The binder covers a face of β-strands and their adjoining loops on a DUF4251 domain-containing protein from Maribacter. Nonpolar side chains lie among serines, asparagines and charged groups on this surface, so a partner has both shape and charge to match. All structures and binding outcomes described here are computed predictions, and none comes from an assay.

Target sequence: MKTIVASFVVLSILFSCSSTKNSISDTHPIHSLISSRSFEFTADWANPMVTQSMNAIANSGLIPPGSTISRINLAGNPNYLKVFGDSVSANLPYYGERQFGGGYGSATGIEFNGIPEDYKQTFDTDNGKYTVSFNISDKSDRYYVIMAIFPSKSTTVVVSLNNRNSIRYEGAIEALESNIKQ

The starting design is a helical minibinder of 70 residues: SIEDIEEIAKFKKEELKEKAKKLIETYSIKEIEKIYEKFRKKAKKYKNDPDISSKLAIVLGQLALYLFNN

Co-folded model of the target and the binder:
């Protein structure tokens, strides 16, 4: 009887190995940074969505030095996405189908400034990261933005657009400078 | 399945996030690429409808997030 009970307990433990964890402390600095609503994302890389048309561009020699069609180096190319109070502001370079033949940095980027709609910040306990999402309109452009923010401050940003292919950015967030809200 | 534009218009924005995630769980990456392109074309057609455009942008964003990560 004890041997049967012991075997059952061991089997139960094996079947229960799958678990959900909060991988970061409640006091981790990322929590206060995100809750401050006062931070800036800067992209180091742009990841255009690769299509058949983008493959043709890759073969044409129009890709900037130090880059590939799916990963464009943004070193020396100032850019930002800011979250400050109730507002967001962005100026991010765009690469994709609508910029065929336009060359590096010569086409209209992603630019918005204002109060977003449906702004959400949630902590994803299963993956140990924050997700920030919002809608914003600028003139006739409608954007949906999804930020994945890790405790290291490493961040990816996906931007969905109504008239261009989606794009991802890789980079990090930092606190906006002094005099931010307490 | 939310392949039809009329079905997208029926749902709230939060519901569309979950429905897009269910599509990702149901279909292969190649099928998701086709669904993405279908909704991209619809988003162009409905640019003057703020409600439908915003809902399509949410679905496209969730599909794009998946496609970028796989």
């Amino acid at each position: 009887m004890k041997t049967i009970v012991a075997s059952f307990v061991v089997l139960s433990i094996l079947f229960s190995c799958s678990s959900t964890k909060n991988s970061i402390s409640d006091t981790h600095p990322i929590h206060s940074l995100i809750s401050s609503r006062s931070f800036e994302f800067t992209a180091d890389w742009a990841n255009p969505m690769v299509t058949q048309s983008m493959n043709a561009i890759a073969n044409s020699g129009l890709i900037p030095p130090g880059s590939t069609i799916s990963r464009i180096n943004l070193a020396g190319n100032p850019n930002y996405l800011k979250v400050f109070g109730d507002s967001v502001s962005a100026n991010l370079p765009y690469y994709g189908e609508r910029q065929f033949g336009g060359g590096y940095g010569s086409a209209t980027g992603i630019e918005f400034n204002g109060i977003p709609e449906d702004y959400k910040q949630t902590f994803d306990t299963d993956n140990g990261k924050y997700t920030v999402s919002f809608n914003i309109s600028d003139k006739s452009d409608r954007y949906y933005v999804i930020m994945a923010i890790f405790p290291s401050k490493s961040t990816t940003v996906v931007v969905s657009l109504n008239n261009r292919n989606s794009i991802r950015y890789e980079g990090a967030i930092e606190a906006l400078e002094s005099n931010i809200k307490q | 399945s939310i392949e039809d534009i009329e079905e997208i218009a029926k749902f709230k924005k939060e519901e569309l996030k979950e429905k897009a995630k269910k599509l990702i769980e149901t279909y292969s990456i190649k099928e998701i690429e086709k669904i993405y392109e279908k909704f991209r074309k619809k988003a162009k057609k409905y640019k003057n409808d703020p409600d439908i455009s915003s809902k399509l942008a949410i679905v496209l964003g969730q599909l794009a997030l998946y496609l970028f990560n796989n």

## Candidate 1: F68→L

F68→L yields a binder predicted to grip the target far less firmly than the starting design. F68, near the end of the binder's fourth helix, lies against target N47, P48, M49, V158, S166, I167 and R168. Leucine keeps the backbone hydrogen bond to R168 and still meets M49 and I167, but loses the rest. Hydrophobicity alone seems insufficient here, probably because a branched side chain cannot cover the surface that a flat ring does.

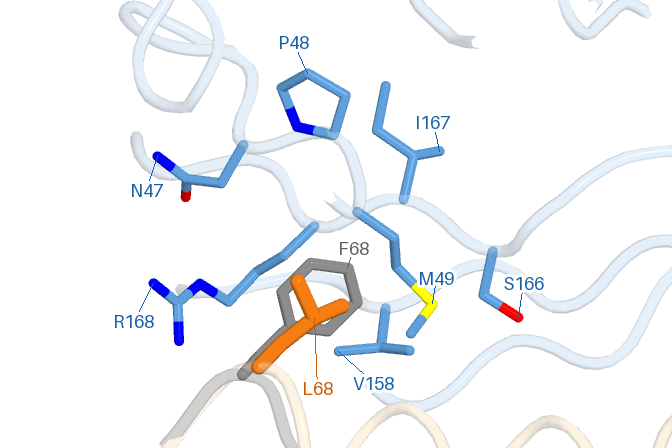
F68→L, with the old side chain in gray, the new one in orange, and target residues including M49, V158 and R168 in blue. Here and below, any dashes link polar atoms that lie close in one sampled model; a bond that most other predictions lack is treated as absent in the text.

## Candidate 2: F68→H

F68→H is predicted to be roughly neutral for binding. Histidine gives up target N47 and P48 but preserves the other contacts and adds hydrogen bonding to the side chain and backbone of S166. Meanwhile, binder Y36 loses its bond to that serine's side chain, and binder A57 exchanges a bond to target S160 for contact with R142. A compact polar ring apparently can stand in for phenylalanine, but without a gain, F68 stays.

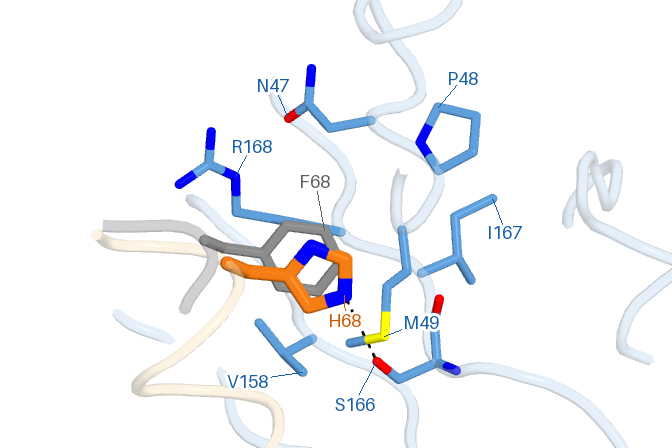
F68→H beside target M49, V158, S166 and R168.

## Candidate 3: F68→W

The F68→W variant is expected to be less able to bind than the starting design. Tryptophan rests on the same target residues as histidine, but both its backbone and binder N69 lose their hydrogen bonds to target R168. The double ring may be too bulky to let the end of the helix settle.

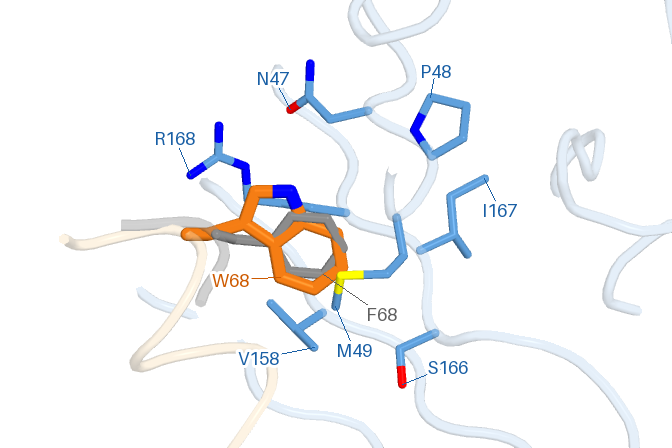
F68→W with target M49, V158, I167 and R168.

## Candidate 4: R40→T + K44→Y + I58→Y + N69→L

Following R40→T + K44→Y + I58→Y + N69→L, predicted binding is greatly reduced. In the binder's third helix, R40 and K44 originally lie along the target's N163–N165 loop, whereas T40 and Y44 meet target Q99 and F100 instead. Binder Y58 maintains contact with target Y144, but L69 cannot supply the hydrogen bond to R168. Losing these polar attachments plausibly outweighs the new contacts, although no single replacement can be blamed.

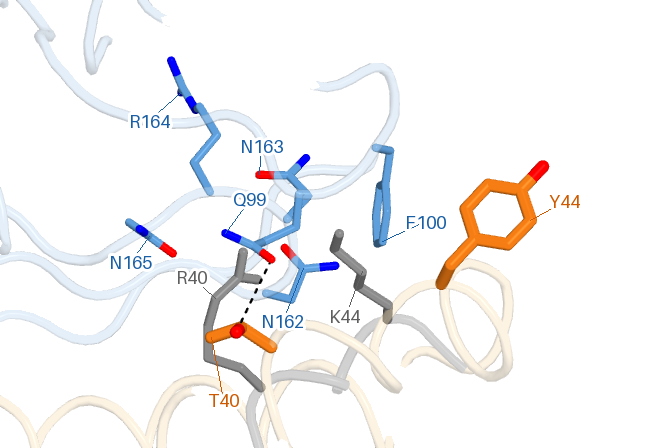
R40→T + K44→Y with target Q99, F100 and N162–N165.

## Candidate 5: Y36→S + A64→F + L67→Y + F68→Q

With Y36→S + A64→F + L67→Y + F68→Q, computed binding moves sharply downward. Beforehand, binder Y36, L67 and F68 all rest on target M49, Y36 bonds to target S166, and binder A64 only grazes this patch. The variant cannot be placed reliably on the target, so its contacts are unknown. Removing the rings at 36 and 68 while adding bulk nearby may spoil the fit.

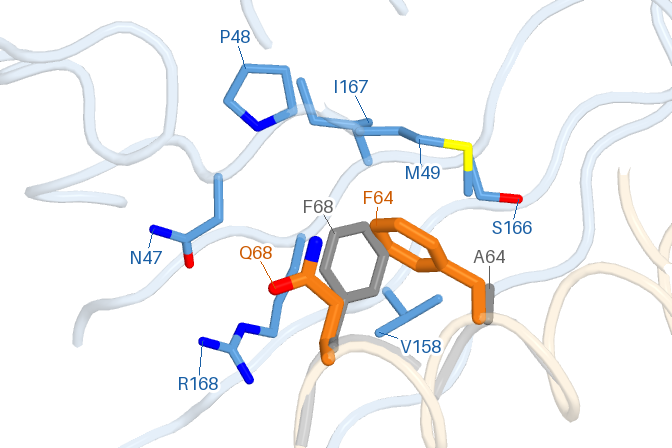
F68→Q + A64→F with target M49, V158, S166 and R168.

## Candidate 6: K44→E

K44→E yields a binder predicted to hold the target more firmly than the starting design. The lysine lies against target N163, while glutamate only brushes N162 and N163. Elsewhere, binder K17 and Y36 gain packing against target Y144 and S166 respectively, and binder A57 loses its bond to target S160. The direct contacts do not explain the gain, though a negative charge may better suit a region bearing target R98 and R164. This becomes the best design so far, and E44 is carried forward.

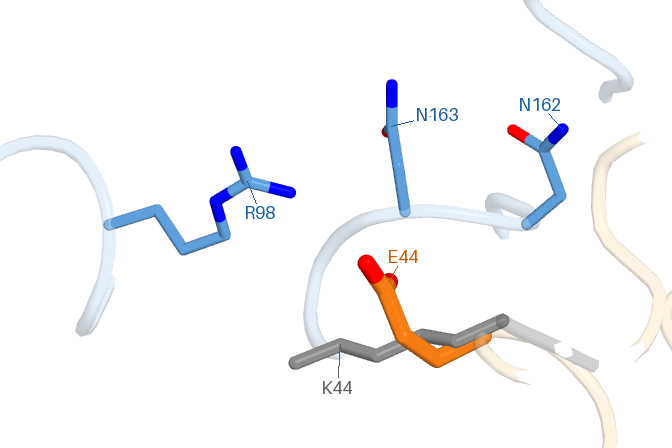
K44→E near target R98, N162 and N163.

## Candidate 7: S53→T

S53→T is unfavorable for predicted binding relative to the best design so far. Serine, early in the binder's fourth helix, touches target R142, and threonine reaches N162 as well. Binder A57 regains its bond to target S160, while binder K17 leaves target Y144. The added methyl group may nudge the helix into a poorer position despite the extra contact.

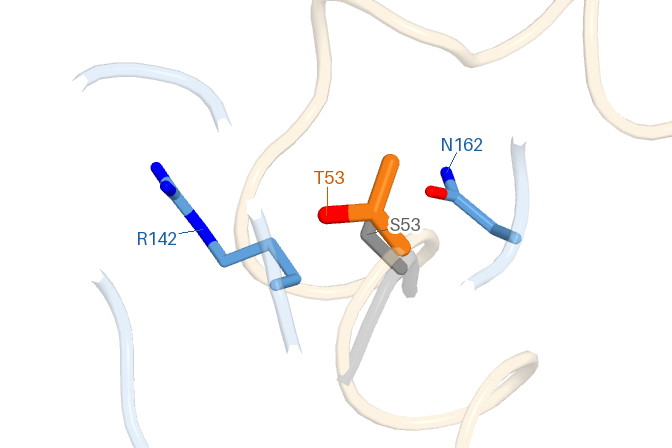
S53→T beside target R142 and N162.

## Candidate 8: F68→T

The F68→T variant is expected to be far less able to bind than the best design so far. Of phenylalanine's partners on the target, threonine retains only R168. As with leucine, the backbone hydrogen bond survives, which suggests that it cannot make up for the missing ring.

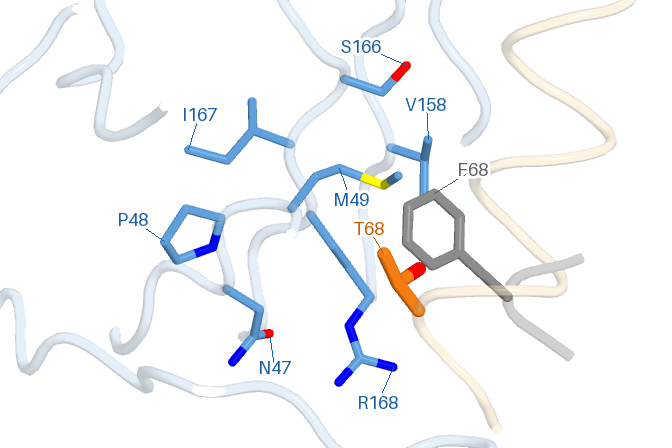
F68→T with target N47–M49, V158 and S166–R168.

## Candidate 9: K38→M

Following K38→M, modelled binding is essentially unaltered. Neither side chain at this position in the binder's third helix makes lasting contact with the target, which probably explains the indifference. K38 stays.

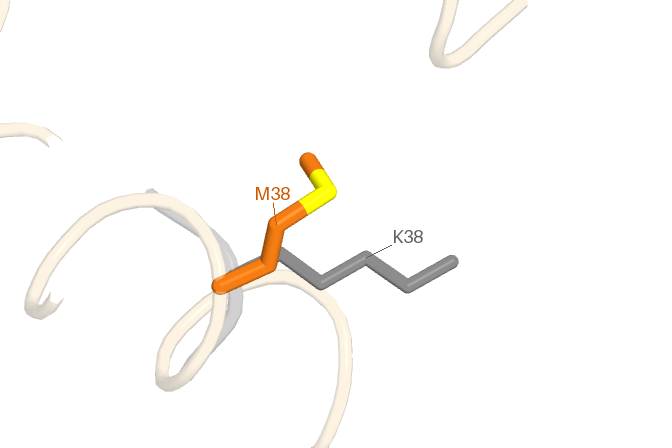
K38→M, with no target residue near enough to be shown.

## Candidate 10: E14→D + P50→S + S54→D + N69→D

With E14→D + P50→S + S54→D + N69→D, predicted binding moves upward. In the binder's second helix, D14 preserves the salt bridge to target K120. In the fourth, positions 50 and 54 previously just skim target R142. Now S50 rests against it and D54 forms a salt bridge with it, despite the like charge of nearby target E117. Binder D69 turns the hydrogen bond with target R168 into a salt bridge.

Pairing carboxylates with the target's arginines is a plausible source of the gain, though the individual effects cannot be separated. All four replacements pass into the best design so far.

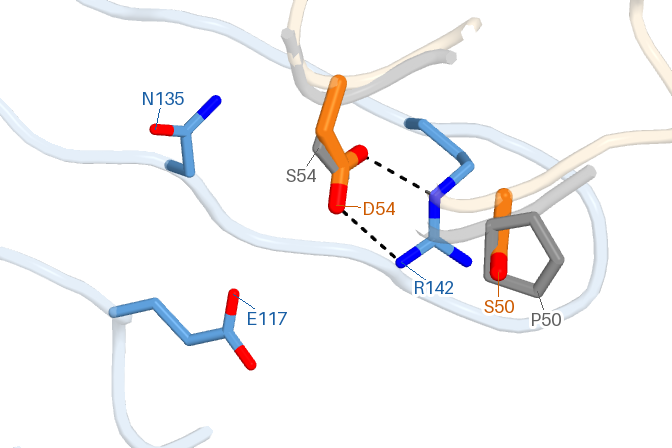
S54→D + P50→S with target E117, N135 and R142.

## Candidate 11: D14→G + I58→T + L65→Y + L67→F

D14→G + I58→T + L65→Y + L67→F yields a binder predicted to grip less firmly than the best design so far. Glycine forfeits the salt bridge to target K120, and T58 trades packing on target N135 and Y144 for a hydrogen bond to N135. Binder Y65 keeps target I146, reaches V158 and bonds to K129, while F67 remains on target M49. Binder D69 also loses its salt bridge. The lost charge pairs and packing may together outweigh the additions.

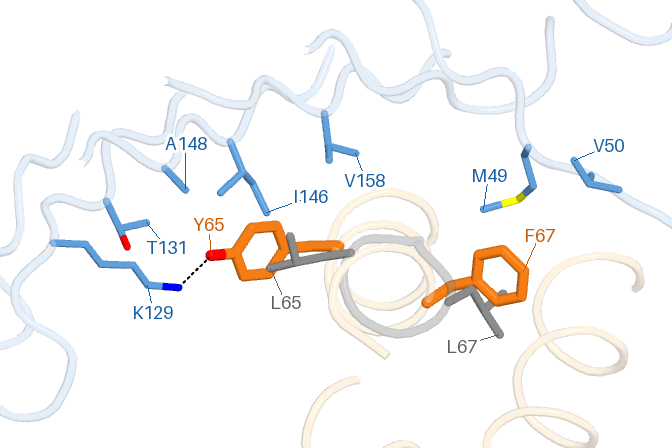
L65→Y + L67→F with target M49, K129, I146 and V158.

## Candidate 12: L65→W

L65→W is about neutral for computed binding. Leucine, in the binder's fourth helix, touches target I146, and tryptophan spreads onto A148, T156 and V158 as well. There appears to be room for a large ring, but the broader contact brings no clear benefit, and L65 stays.

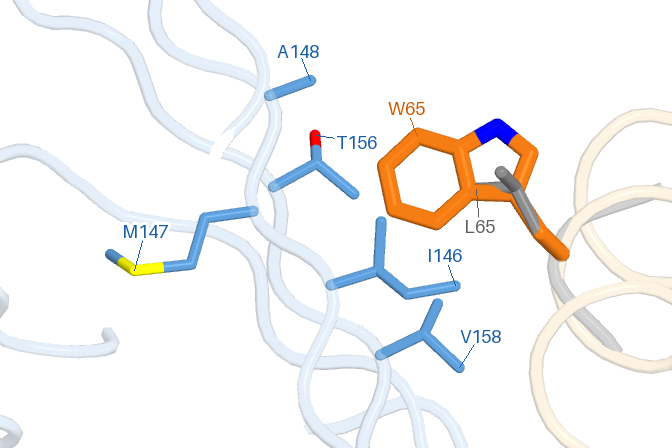
L65→W beside target I146, A148, T156 and V158.

## Candidate 13: L60→M

The L60→M variant is expected to be about as able to bind as the best design so far. Both side chains only graze target S160, L161 and S166 from the binder's fourth helix. Exchanging similarly sized nonpolar groups at such a slight contact seems to matter little, and L60 is retained.

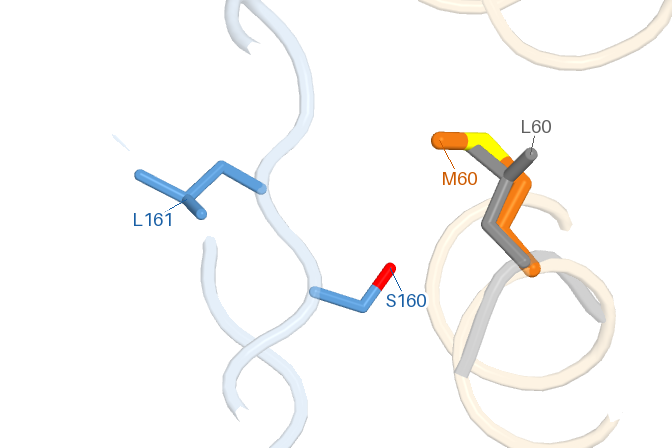
L60→M near target S160 and L161.

## Candidate 14: S53→N

Following S53→N, predicted binding is reduced. In the best design so far, serine lightly touches target R142 and N162, whereas asparagine presses on N162 and hydrogen-bonds to it. These added contacts do not account for the decline. Since threonine also fares worse, the position may prefer a very small side chain.

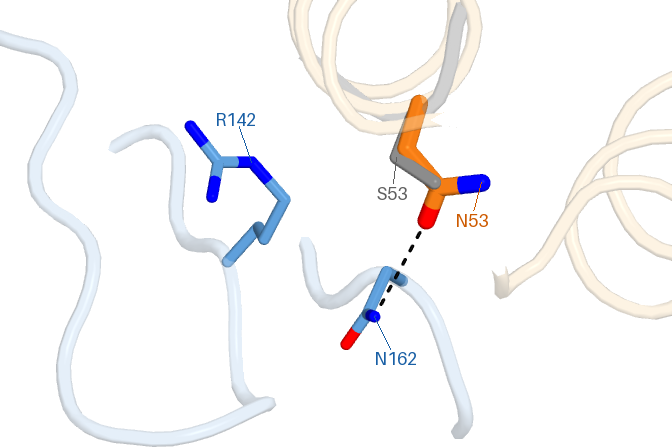
S53→N with target R142 and N162.

## Candidate 15: A57→L

With A57→L, modelled binding moves upward. Alanine, midway along the binder's fourth helix, scarcely reaches target Y144 and S160. Leucine nestles against R142, Y143, S160, L161 and N162, apparently filling vacant space. Binder E44 gains a backbone-to-backbone hydrogen bond with target N162, and binder D54 meets target N135, although binder F68 loses target P48. The replacement is kept.

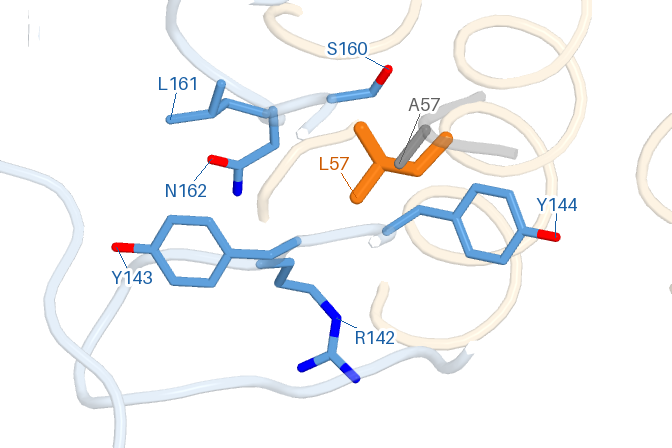
A57→L among target R142–Y144 and S160–N162.

## The resulting design

Candidate 15 is the best overall and is predicted to bind far better than the starting design. It carries E14→D + K44→E + P50→S + S54→D + A57→L + N69→D.

Final sequence: SIEDIEEIAKFKKDELKEKAKKLIETYSIKEIEKIYEKFRKKAEKYKNDSDISDKLLIVLGQLALYLFDN

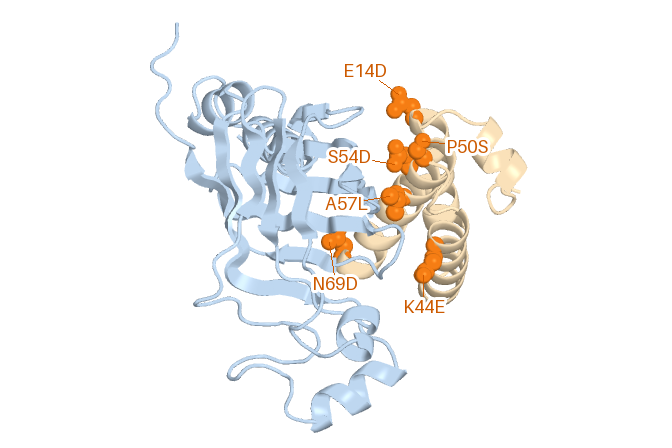
The final complex, with the target in pale blue, the binder in pale orange, and side chains that differ from the start as orange spheres.

## What the target wants

The predictions favor a helix laid across the target's strands, with leucine at binder position 57 filling the space by target R142 and S160–N162, and a single aromatic ring, phenylalanine or histidine, at 68 beside target M49, V158 and S166–R168. Binder Y36 and L67 also cover target M49, I58 rests on target Y144, and R40 bonds to the backbone of target N162, N163 and R164. These supporting positions change only in groups, so their separate worth is uncertain.

Acidic side chains are favored near the target's basic groups: glutamate over lysine at binder 44 and, as part of a combined change, aspartates at 14, 54 and 69 facing target K120, R142 and R168. Binder positions 38, 60 and 65 tolerate the single replacements tried. The predictions argue against a nonaromatic or oversized side chain at 68, against enlarging S53, and against combinations that give up existing salt bridges or the hold on the target's loop for new contacts elsewhere.